# Designing an antibody against a Mos1 transposase HTH domain-containing protein

The target is a Mos1 transposase HTH domain-containing protein from Coemansia, possibly one domain of it: MASTPEYEHAMKSHIRVLILACFGMQKTPTEAVEYINGLGIGVSTTYATVRQWYVRFEQGEFDLTDHHKTAEAS

The starting antibody Fv, numbered sequentially along each chain: VH: QVQLVQSGAEVKKPGASVKVSCKASGYTFTKYITNWVRQATGQGLEWMGGMVAVFDSAGYAQKFQGRVTMTTNTAISTAYMELSSLRSEDTAVYYCVRGFDLFDSETDEDYIDPWGQGTLVTVSS VL: QSVLTQPPSASGTPGQRVTISCSGSSSNIGALGVSWYQQLPGTAPKLLIYSNNKRPSGVPDRFSGSKSGTSASLAIGGLQSEDEADYYCAAGEDGNPIGVVFGGGTRLTVL

Predicted complex (target, then binder):
Amino acid sequence: MASTPEYEHAMKSHIRVLILACFGMQKTPTEAVEYINGLGIGVSTTYATVRQWYVRFEQGEFDLTDHHKTAEAS
Amino acid sequence: QVQLVQSGAEVKKPGASVKVSCKASGYTFTKYITNWVRQATGQGLEWMGGMVAVFDSAGYAQKFQGRVTMTTNTAISTAYMELSSLRSEDTAVYYCVRGFDLFDSETDEDYIDPWGQGTLVTVSS
Amino acid sequence: QSVLTQPPSASGTPGQRVTISCSGSSSNIGALGVSWYQQLPGTAPKLLIYSNNKRPSGVPDRFSGSKSGTSASLAIGGLQSEDEADYYCAAGEDGNPIGVVFGGGTRLTVL
């Protein structure tokens, strides 16, 4: 069954909460990817995604929403 | 043209500070990490730290913690690296280098490109 | 004292294939992608290989990379005199998301 935009948005939010939890448990980005992908609940992430969120969390930025969607420079 | 252009060579005395600038063009400066890497004459490459312009903060290599400050002026797409309490072993070419995009999780890229042309800092008494 | 270990030198004759090794650990090469940089005398480093084995546009296909476990390798086939340069491997660090670690560099001489 094809996913809806509402389902895809909810899954991003859930994955980001899982990444934040991994950060709080002091997992490395690689450990976080293994943990999240191994849950067996139909979610997955990548190292690139986890690394980007970890950089934000290390700066104290815990806002999980999509901001910084700026117009593309040419 | 994605490009990083650095300020000119500097000659300093021990104990002074130096501030190197790095102007970015051809890309959205705030989306990317800017790295600083140095290379003493005849020596290898040494990562000094990375600047996260969107959060106005930096992470530094332990060796330089307390002596280095990395800042930006996002209005003119320019990164700065300041190294204080200079010693003769700080004589090196200092490079700025674009790092990964903070907001593009669709690529699994882990390289640094492009490099600035380098800035020679000579510390001598 | 480099985090990644490379032989300090390598050599070959024109037309030969030369390899340069890069040894790390589970927390860098073992976990993350490897990149390679060519530095011609008096110039800034230039990206040769990224994500273990990918070439950016403009890099000849005689340059190739590979990774196995905690080690990586750069191969240069059809060696040419212009390949005489310093070569550096680099990787990220799993415990430091913005960090970059380098090999000590390999000076390639074309005989």

All structures and outcomes here come from computational prediction, and none has been confirmed by experiment.

## Step 1. What do heavy Phe55His and light Glu93Asp do?

Result: The pair is predicted to be helpful, and this design becomes the template.

In CDR-H2, heavy Phe55 lies against target Arg56, Gln59 and Glu61. Histidine keeps a ring against Glu61 and adds a hydrogen bond to it, which phenylalanine's side chain cannot make. Light 93 only grazes target Tyr47 before and after. The new bond is a plausible source of the gain, though neither substitution is tested alone.

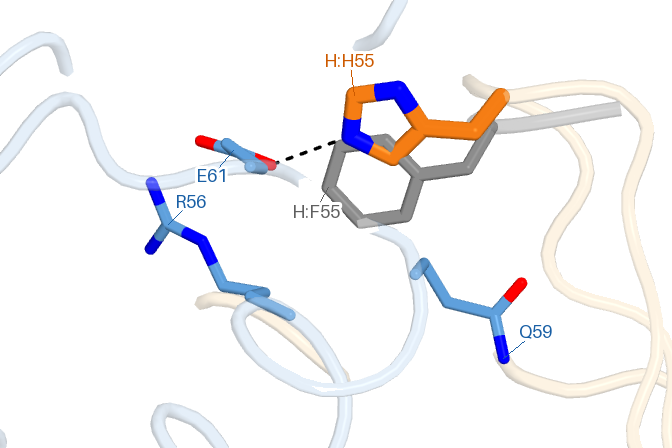
Heavy Phe55His beside target Arg56, Gln59 and Glu61, with the old side chain gray, the new one orange and target residues blue. In every panel, a dashed line is a polar contact in that particular model; a bond that most other predictions lack is treated as absent in the text.

## Step 2. How do heavy His55Phe, light Gly33Ala and light Ile98Trp fare?

Result: This variant is predicted to bind more weakly, so the template stays.

It cannot be placed reliably on the target. Restoring phenylalanine removes the group that bonds to target Glu61, and tryptophan adds bulk where light Ile98 meets target Val55. Light Gly33 has no lasting contact to lose. The blame cannot be divided.

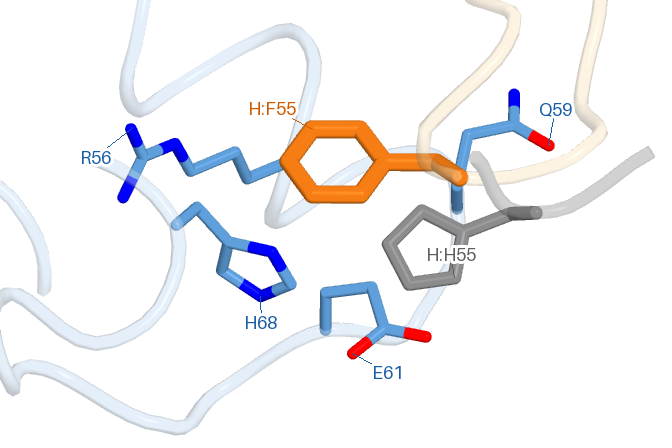
Heavy His55Phe with target Arg56, Gln59, Glu61 and His68.

## Step 3. What comes of light Ala31Tyr and light Ile98Glu?

Result: Predicted binding is about unchanged, and neither is kept.

Light Ala31 touches target Thr30, and the larger tyrosine also reaches Val33 and Glu34. Light Glu98 still rests on target Val55 but brings a negative charge near Glu58. Extra contact and repulsion may cancel.

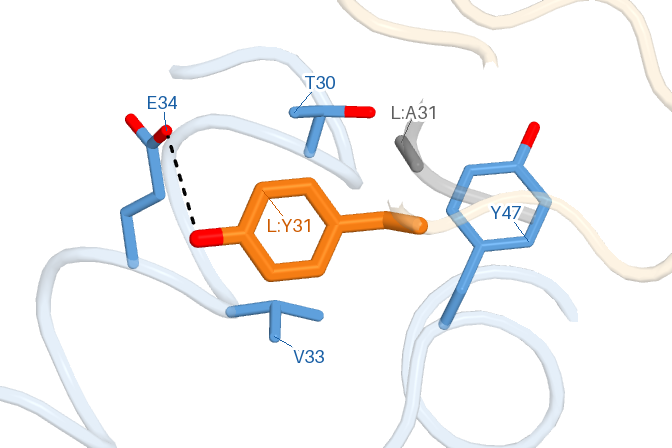
Light Ala31Tyr with target Thr30, Val33, Glu34 and Tyr47, the old binder overlaid on the new pose.

## Step 4. What happens with heavy Asp104Tyr and light Ile98Pro?

Result: Together they are predicted to be very harmful and are discarded.

No dependable binding pose emerges. In the template, heavy Asp104 brushes target Gln52 and light Ile98 sits against target Val55. Proline restricts the backbone and might distort CDR-L3, while tyrosine might crowd CDR-H3.

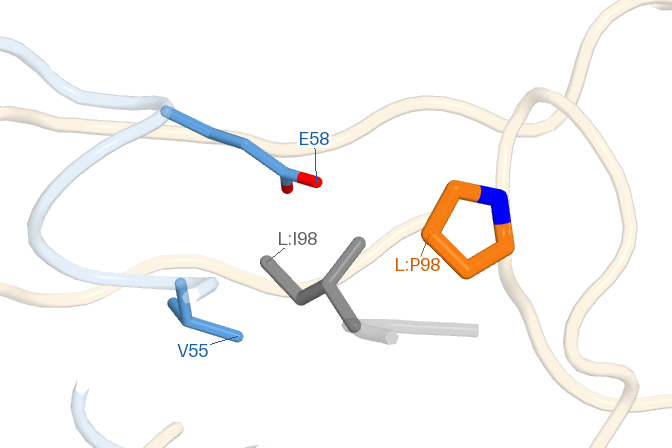
Light Ile98Pro with target Val55 and Glu58, the variant overlaid on the template's pose.

## Step 5. What does light Gly33Ile change?

Result: The design is predicted to bind much more tightly and becomes the template.

Glycine at this CDR-L1 position makes no stable contact. Isoleucine nestles against the ring of target Tyr47 and the methyl group of Ala48, probably covering nonpolar surface that glycine leaves bare. CDR-H3 also gains contacts with target Lys12, Ala48 and Trp53, while a few others lapse, including light Ile98 against target Val55. Because the substitution comes alone, it earns the credit.

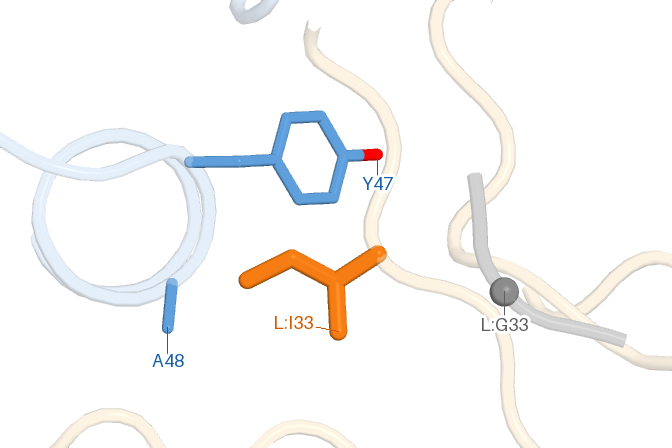
Light Gly33Ile with target Tyr47 and Ala48.

## Step 6. How about heavy Asp108Pro, light Leu32Ala and light Val100Lys?

Result: Binding is predicted to be far weaker, and the template stands.

The model no longer settles on a pose. Alanine trims away most of the leucine that lies against target Thr30 and Tyr47. Lysine puts a positive charge where light Val100 skims target Arg51, and proline could bend CDR-H3 near target Thr46 and Ala48. Any of these might be responsible.

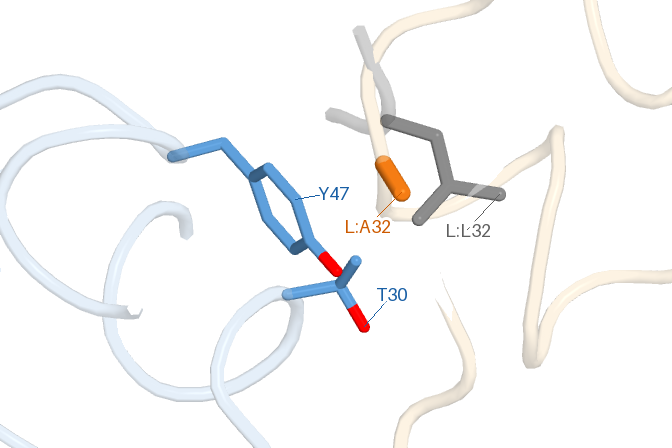
Light Leu32Ala with target Thr30 and Tyr47, the variant overlaid on the template's pose.

## Step 7. Where do light Ile33Arg and light Pro97Ser lead?

Result: The combination is predicted to be harmful and is dropped.

Light Arg33 loses isoleucine's hold on target Tyr47 and Ala48. Light Pro97 fits against target Pro29, Tyr54 and Glu58, with a backbone bond to Arg51; serine trades all this for hydrogen bonds to Glu58. The pose moves, and heavy His55 loses its bond to target Glu61. The new polar contacts apparently do not repay the lost packing.

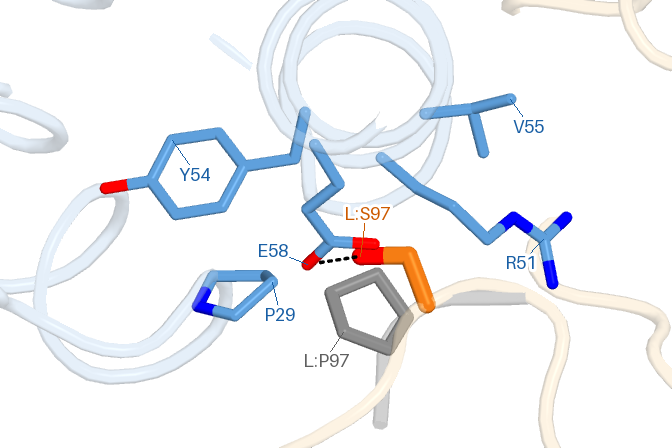
Light Pro97Ser with target Pro29, Arg51, Tyr54, Val55 and Glu58.

## Step 8. What is the effect of heavy Ile33Leu, Asp108Ser and Asp110Asn?

Result: The prediction is for much weaker binding, so none is adopted.

Heavy Asp110 lies against target Ala48 and forms a salt bridge with Arg51, which neutral asparagine only grazes. Heavy Leu33 loses a faint contact with target Val55, heavy Ser108 meets target Tyr47, and the antibody shifts. The missing salt bridge is the likeliest cause, though it is not isolated.

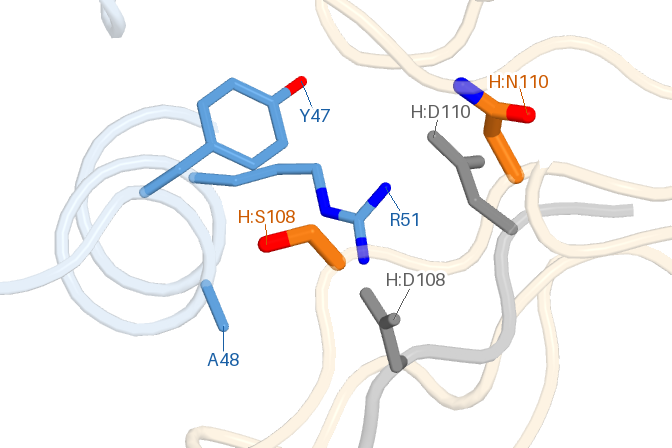
Heavy Asp110Asn and Asp108Ser with target Tyr47, Ala48 and Arg51, the old binder overlaid on the new pose.

## Step 9. What do heavy Thr30Pro, light Gly92Phe and light Val100Leu bring?

Result: They are predicted to be strongly harmful as a set, and the template is retained.

The variant has no trustworthy pose. In the template, heavy Thr30 makes no regular contact and light Val100 just reaches target Arg51. Light Gly92 bonds to target Tyr47 through its backbone, an approach that may leave no room for a ring.

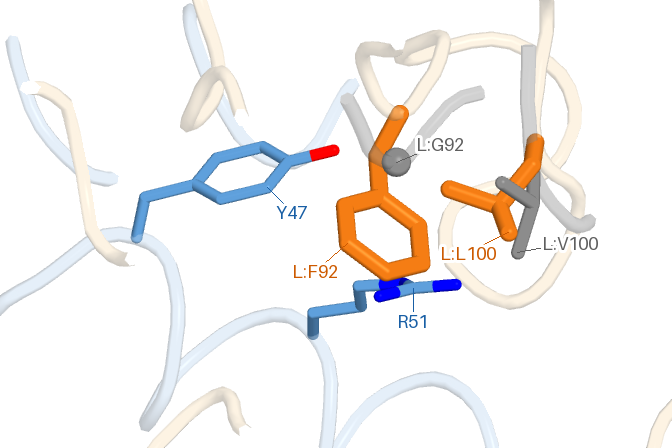
Light Gly92Phe and Val100Leu with target Tyr47 and Arg51, the variant overlaid on the template's pose.

## Step 10. How does the antibody respond to heavy Lys31Ser and light Ile98Asn?

Result: It is predicted to bind more weakly, and both are set aside.

Heavy 31 has no consistent contact in either form. Light Ile98 bonds to target Arg51 through its backbone in this template, whereas asparagine lies against Val55 instead. Heavy Ser105 also loses its backbone bond to target Gln52. These lost bonds may explain the decline.

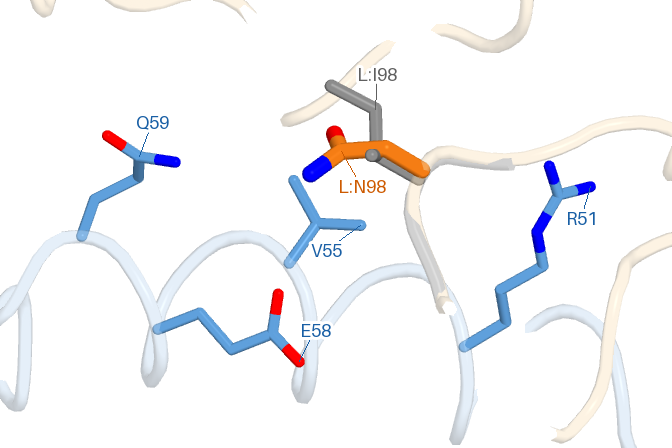
Light Ile98Asn with target Arg51, Val55, Glu58 and Gln59.

## Step 11. What follows from heavy Leu102Trp, heavy Thr107Gly and light Leu32Phe?

Result: The trio is predicted to be harmful and is not carried forward.

Heavy Trp102 keeps leucine's contacts with target Val55 and Arg56 and extends to Gln59. Heavy Gly107 swaps glancing contacts for a backbone bond to target Gln52. Light Phe32 stays on target Tyr47 but leaves Thr30 for Ala48 and Arg51. The pose shifts, however, and heavy Phe100 comes off target Arg51 and Val55. The larger rings may win their contacts at the expense of the overall fit.

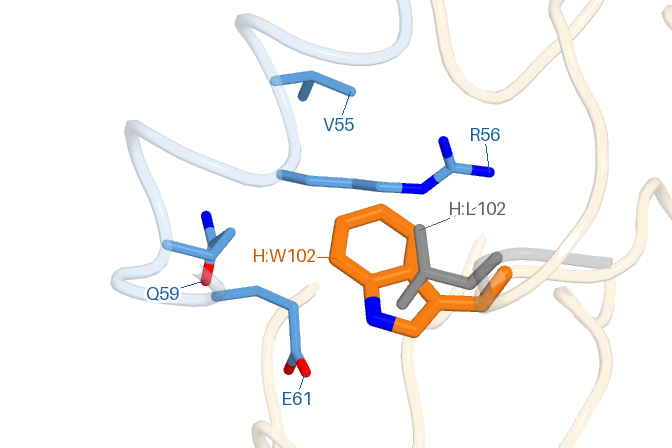
Heavy Leu102Trp with target Val55, Arg56, Gln59 and Glu61, the old binder overlaid on the new pose.

## Step 12. What about heavy Ser105Leu and heavy Glu109Asn?

Result: The pair is predicted to be harmless but brings no gain, so the template remains.

Heavy Ser105 touches target Trp53 and makes backbone bonds to Thr49 and Gln52. Leucine exchanges those bonds for packing against Gln52, Trp53 and Arg56, while heavy Phe103 loses target Arg56. Heavy 109 stays peripheral. The trade appears roughly even.

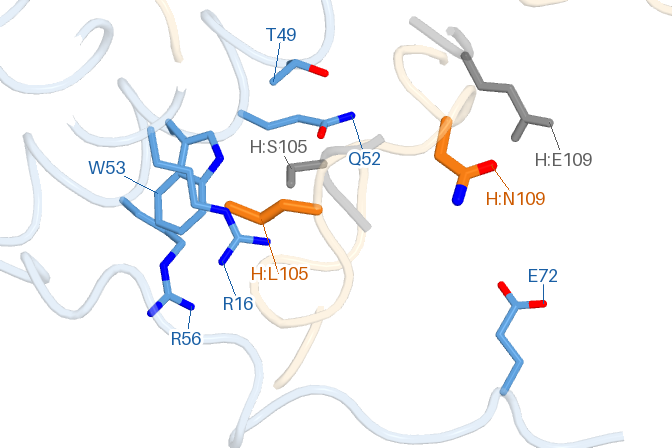
Heavy Ser105Leu and Glu109Asn with target residues including Thr49, Gln52, Trp53 and Arg56.

## Step 13. How do heavy Phe103Asn and light Gly92Leu turn out?

Result: Much weaker binding is predicted, and neither is kept.

The pose becomes uncertain. Asparagine removes the ring that lies against target Arg56 and His68, and leucine adds bulk where light Gly92 bonds to target Tyr47. This echoes step 9, although both substitutions of Gly92 come with other changes.

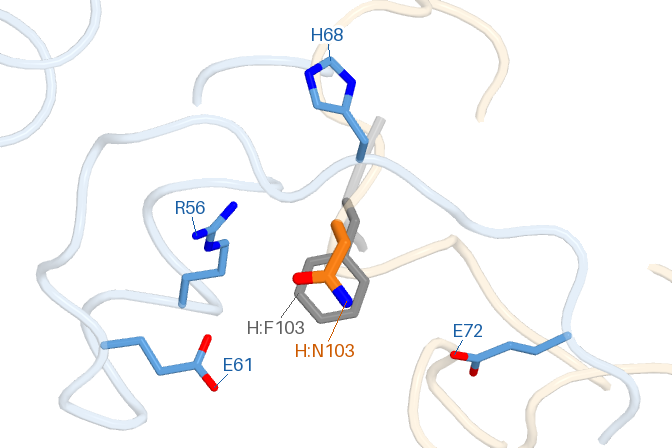
Heavy Phe103Asn with target Arg56, Glu61, His68 and Glu72.

## Step 14. What does light Leu32Met do?

Result: On its own it is predicted to be harmless, with no real gain, and the template keeps leucine.

Methionine preserves the contact with target Tyr47 and gives up Thr30. A flexible nonpolar side chain of similar size seems to serve equally well, suggesting that the Thr30 contact is dispensable here.

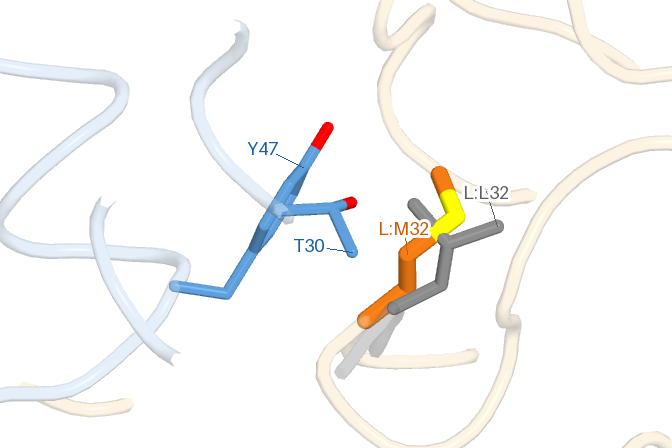
Light Leu32Met with target Thr30 and Tyr47.

## Step 15. What happens with heavy Leu102Asp?

Result: This single substitution is predicted to be very harmful and is rejected.

Leucine covers target Val55 and Arg56, while aspartate holds neither, despite arginine's opposite charge. The antibody shifts, heavy His55 loses target Gln59 and Glu61, and heavy Phe103 leaves target Arg56. The position seems to need nonpolar packing more than a matching charge.

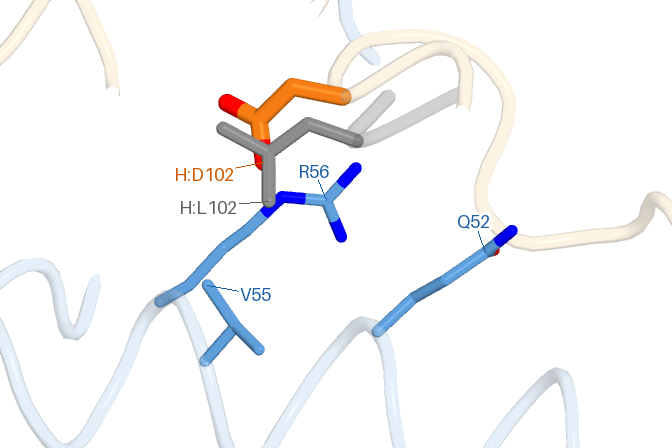
Heavy Leu102Asp with target Gln52, Val55 and Arg56.

## Step 16. How do heavy Val52Ala and heavy Asp101Ser compare with the template?

Result: The variant is predicted to bind about as well, and the template is unchanged.

Heavy Ala52 loses valine's faint contacts with target Val55 and Gln59. Heavy Ser101 only brushes target Gln52, without aspartate's backbone bond. New contacts from heavy His55 and Leu102 to target Arg56 may compensate.

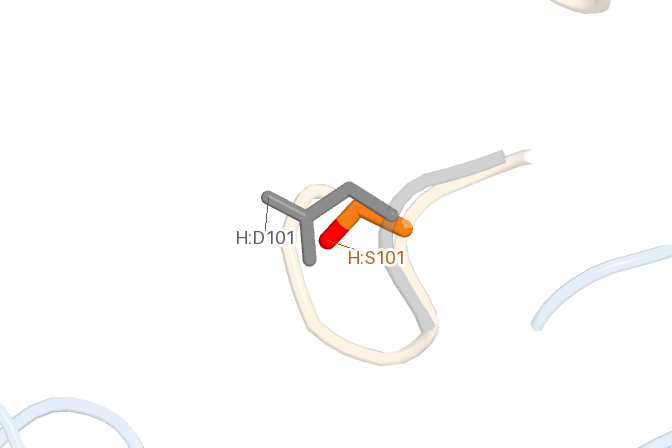
Heavy Asp101Ser, with no target residue near enough to be drawn.

## Step 17. What comes of heavy Ser105Gly, light Asn28Tyr and light Leu32Met?

Result: The design is predicted to bind more tightly and becomes the template.

Heavy Gly105 makes backbone bonds to target Gln52 and Trp53, where serine bonds to Thr49 and Gln52. Glycine's flexibility may help the loop settle, although heavy Asp101 loses its bond to target Gln52. Light Tyr28 only skims target Thr30 and Tyr47, much as asparagine skims Thr30 and Glu34, and light Met32 rests on Tyr47. Methionine alone makes no difference in step 14, so the gain probably involves the other substitutions, but the contacts do not say which.

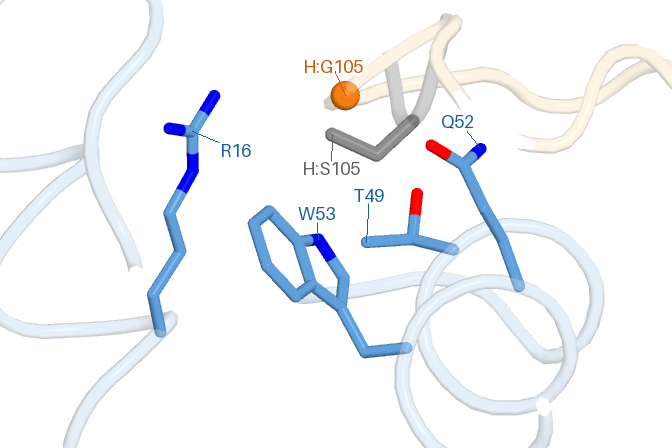
Heavy Ser105Gly with target Arg16, Thr49, Gln52 and Trp53.

## The final design

The best design comes from step 17 and is predicted to bind much more tightly than the starting antibody, with a confidently modelled interface. It carries heavy Phe55His and Ser105Gly, and light Asn28Tyr, Leu32Met, Gly33Ile and Glu93Asp.

Its sequence: VH: QVQLVQSGAEVKKPGASVKVSCKASGYTFTKYITNWVRQATGQGLEWMGGMVAVHDSAGYAQKFQGRVTMTTNTAISTAYMELSSLRSEDTAVYYCVRGFDLFDGETDEDYIDPWGQGTLVTVSS VL: QSVLTQPPSASGTPGQRVTISCSGSSSYIGAMIVSWYQQLPGTAPKLLIYSNNKRPSGVPDRFSGSKSGTSASLAIGGLQSEDEADYYCAAGDDGNPIGVVFGGGTRLTVL

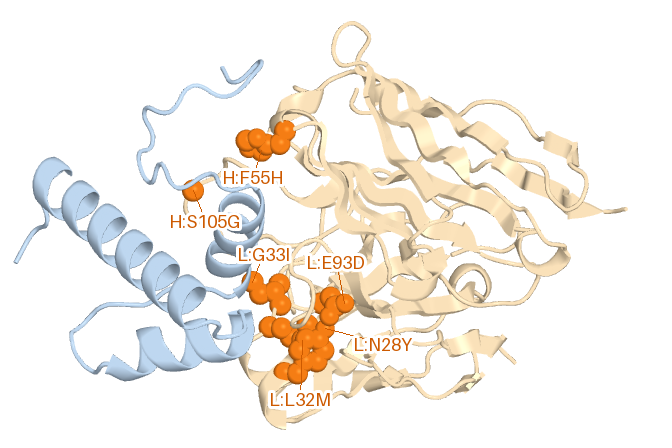
The final complex, with the target pale blue, the antibody pale orange and side chains that differ from the start as orange spheres.

## What this target wants from a binder

The predictions favor nonpolar cover on two parts of the target surface from Tyr47 to Arg56. Light Ile33 covers Tyr47 and Ala48, with leucine or methionine beside it at light 32. Heavy Leu102 covers Val55 and Arg56, flanked by the rings of heavy Phe100 and Phe103. Light 33 and heavy 102 have the firmest support, since each shows a large effect when changed alone.

Polar contacts surround this packing, though their individual value is less certain. The favored designs pair heavy His55 with target Glu61, heavy Asp110 with target Arg51, and light Asp94 with target Thr28 and Thr30. They keep glycine at light 92 and proline at light 97, whose backbones bond to target Tyr47 and Arg51. The best also has glycine at heavy 105, against target Gln52 and Trp53.

Above all, the predictions argue against aspartate at heavy 102. More tentatively, they disfavor arginine at light 33, bulk at light 92 and losing the charge at heavy 110. Larger rings that add local contacts but may displace the antibody also deserve caution.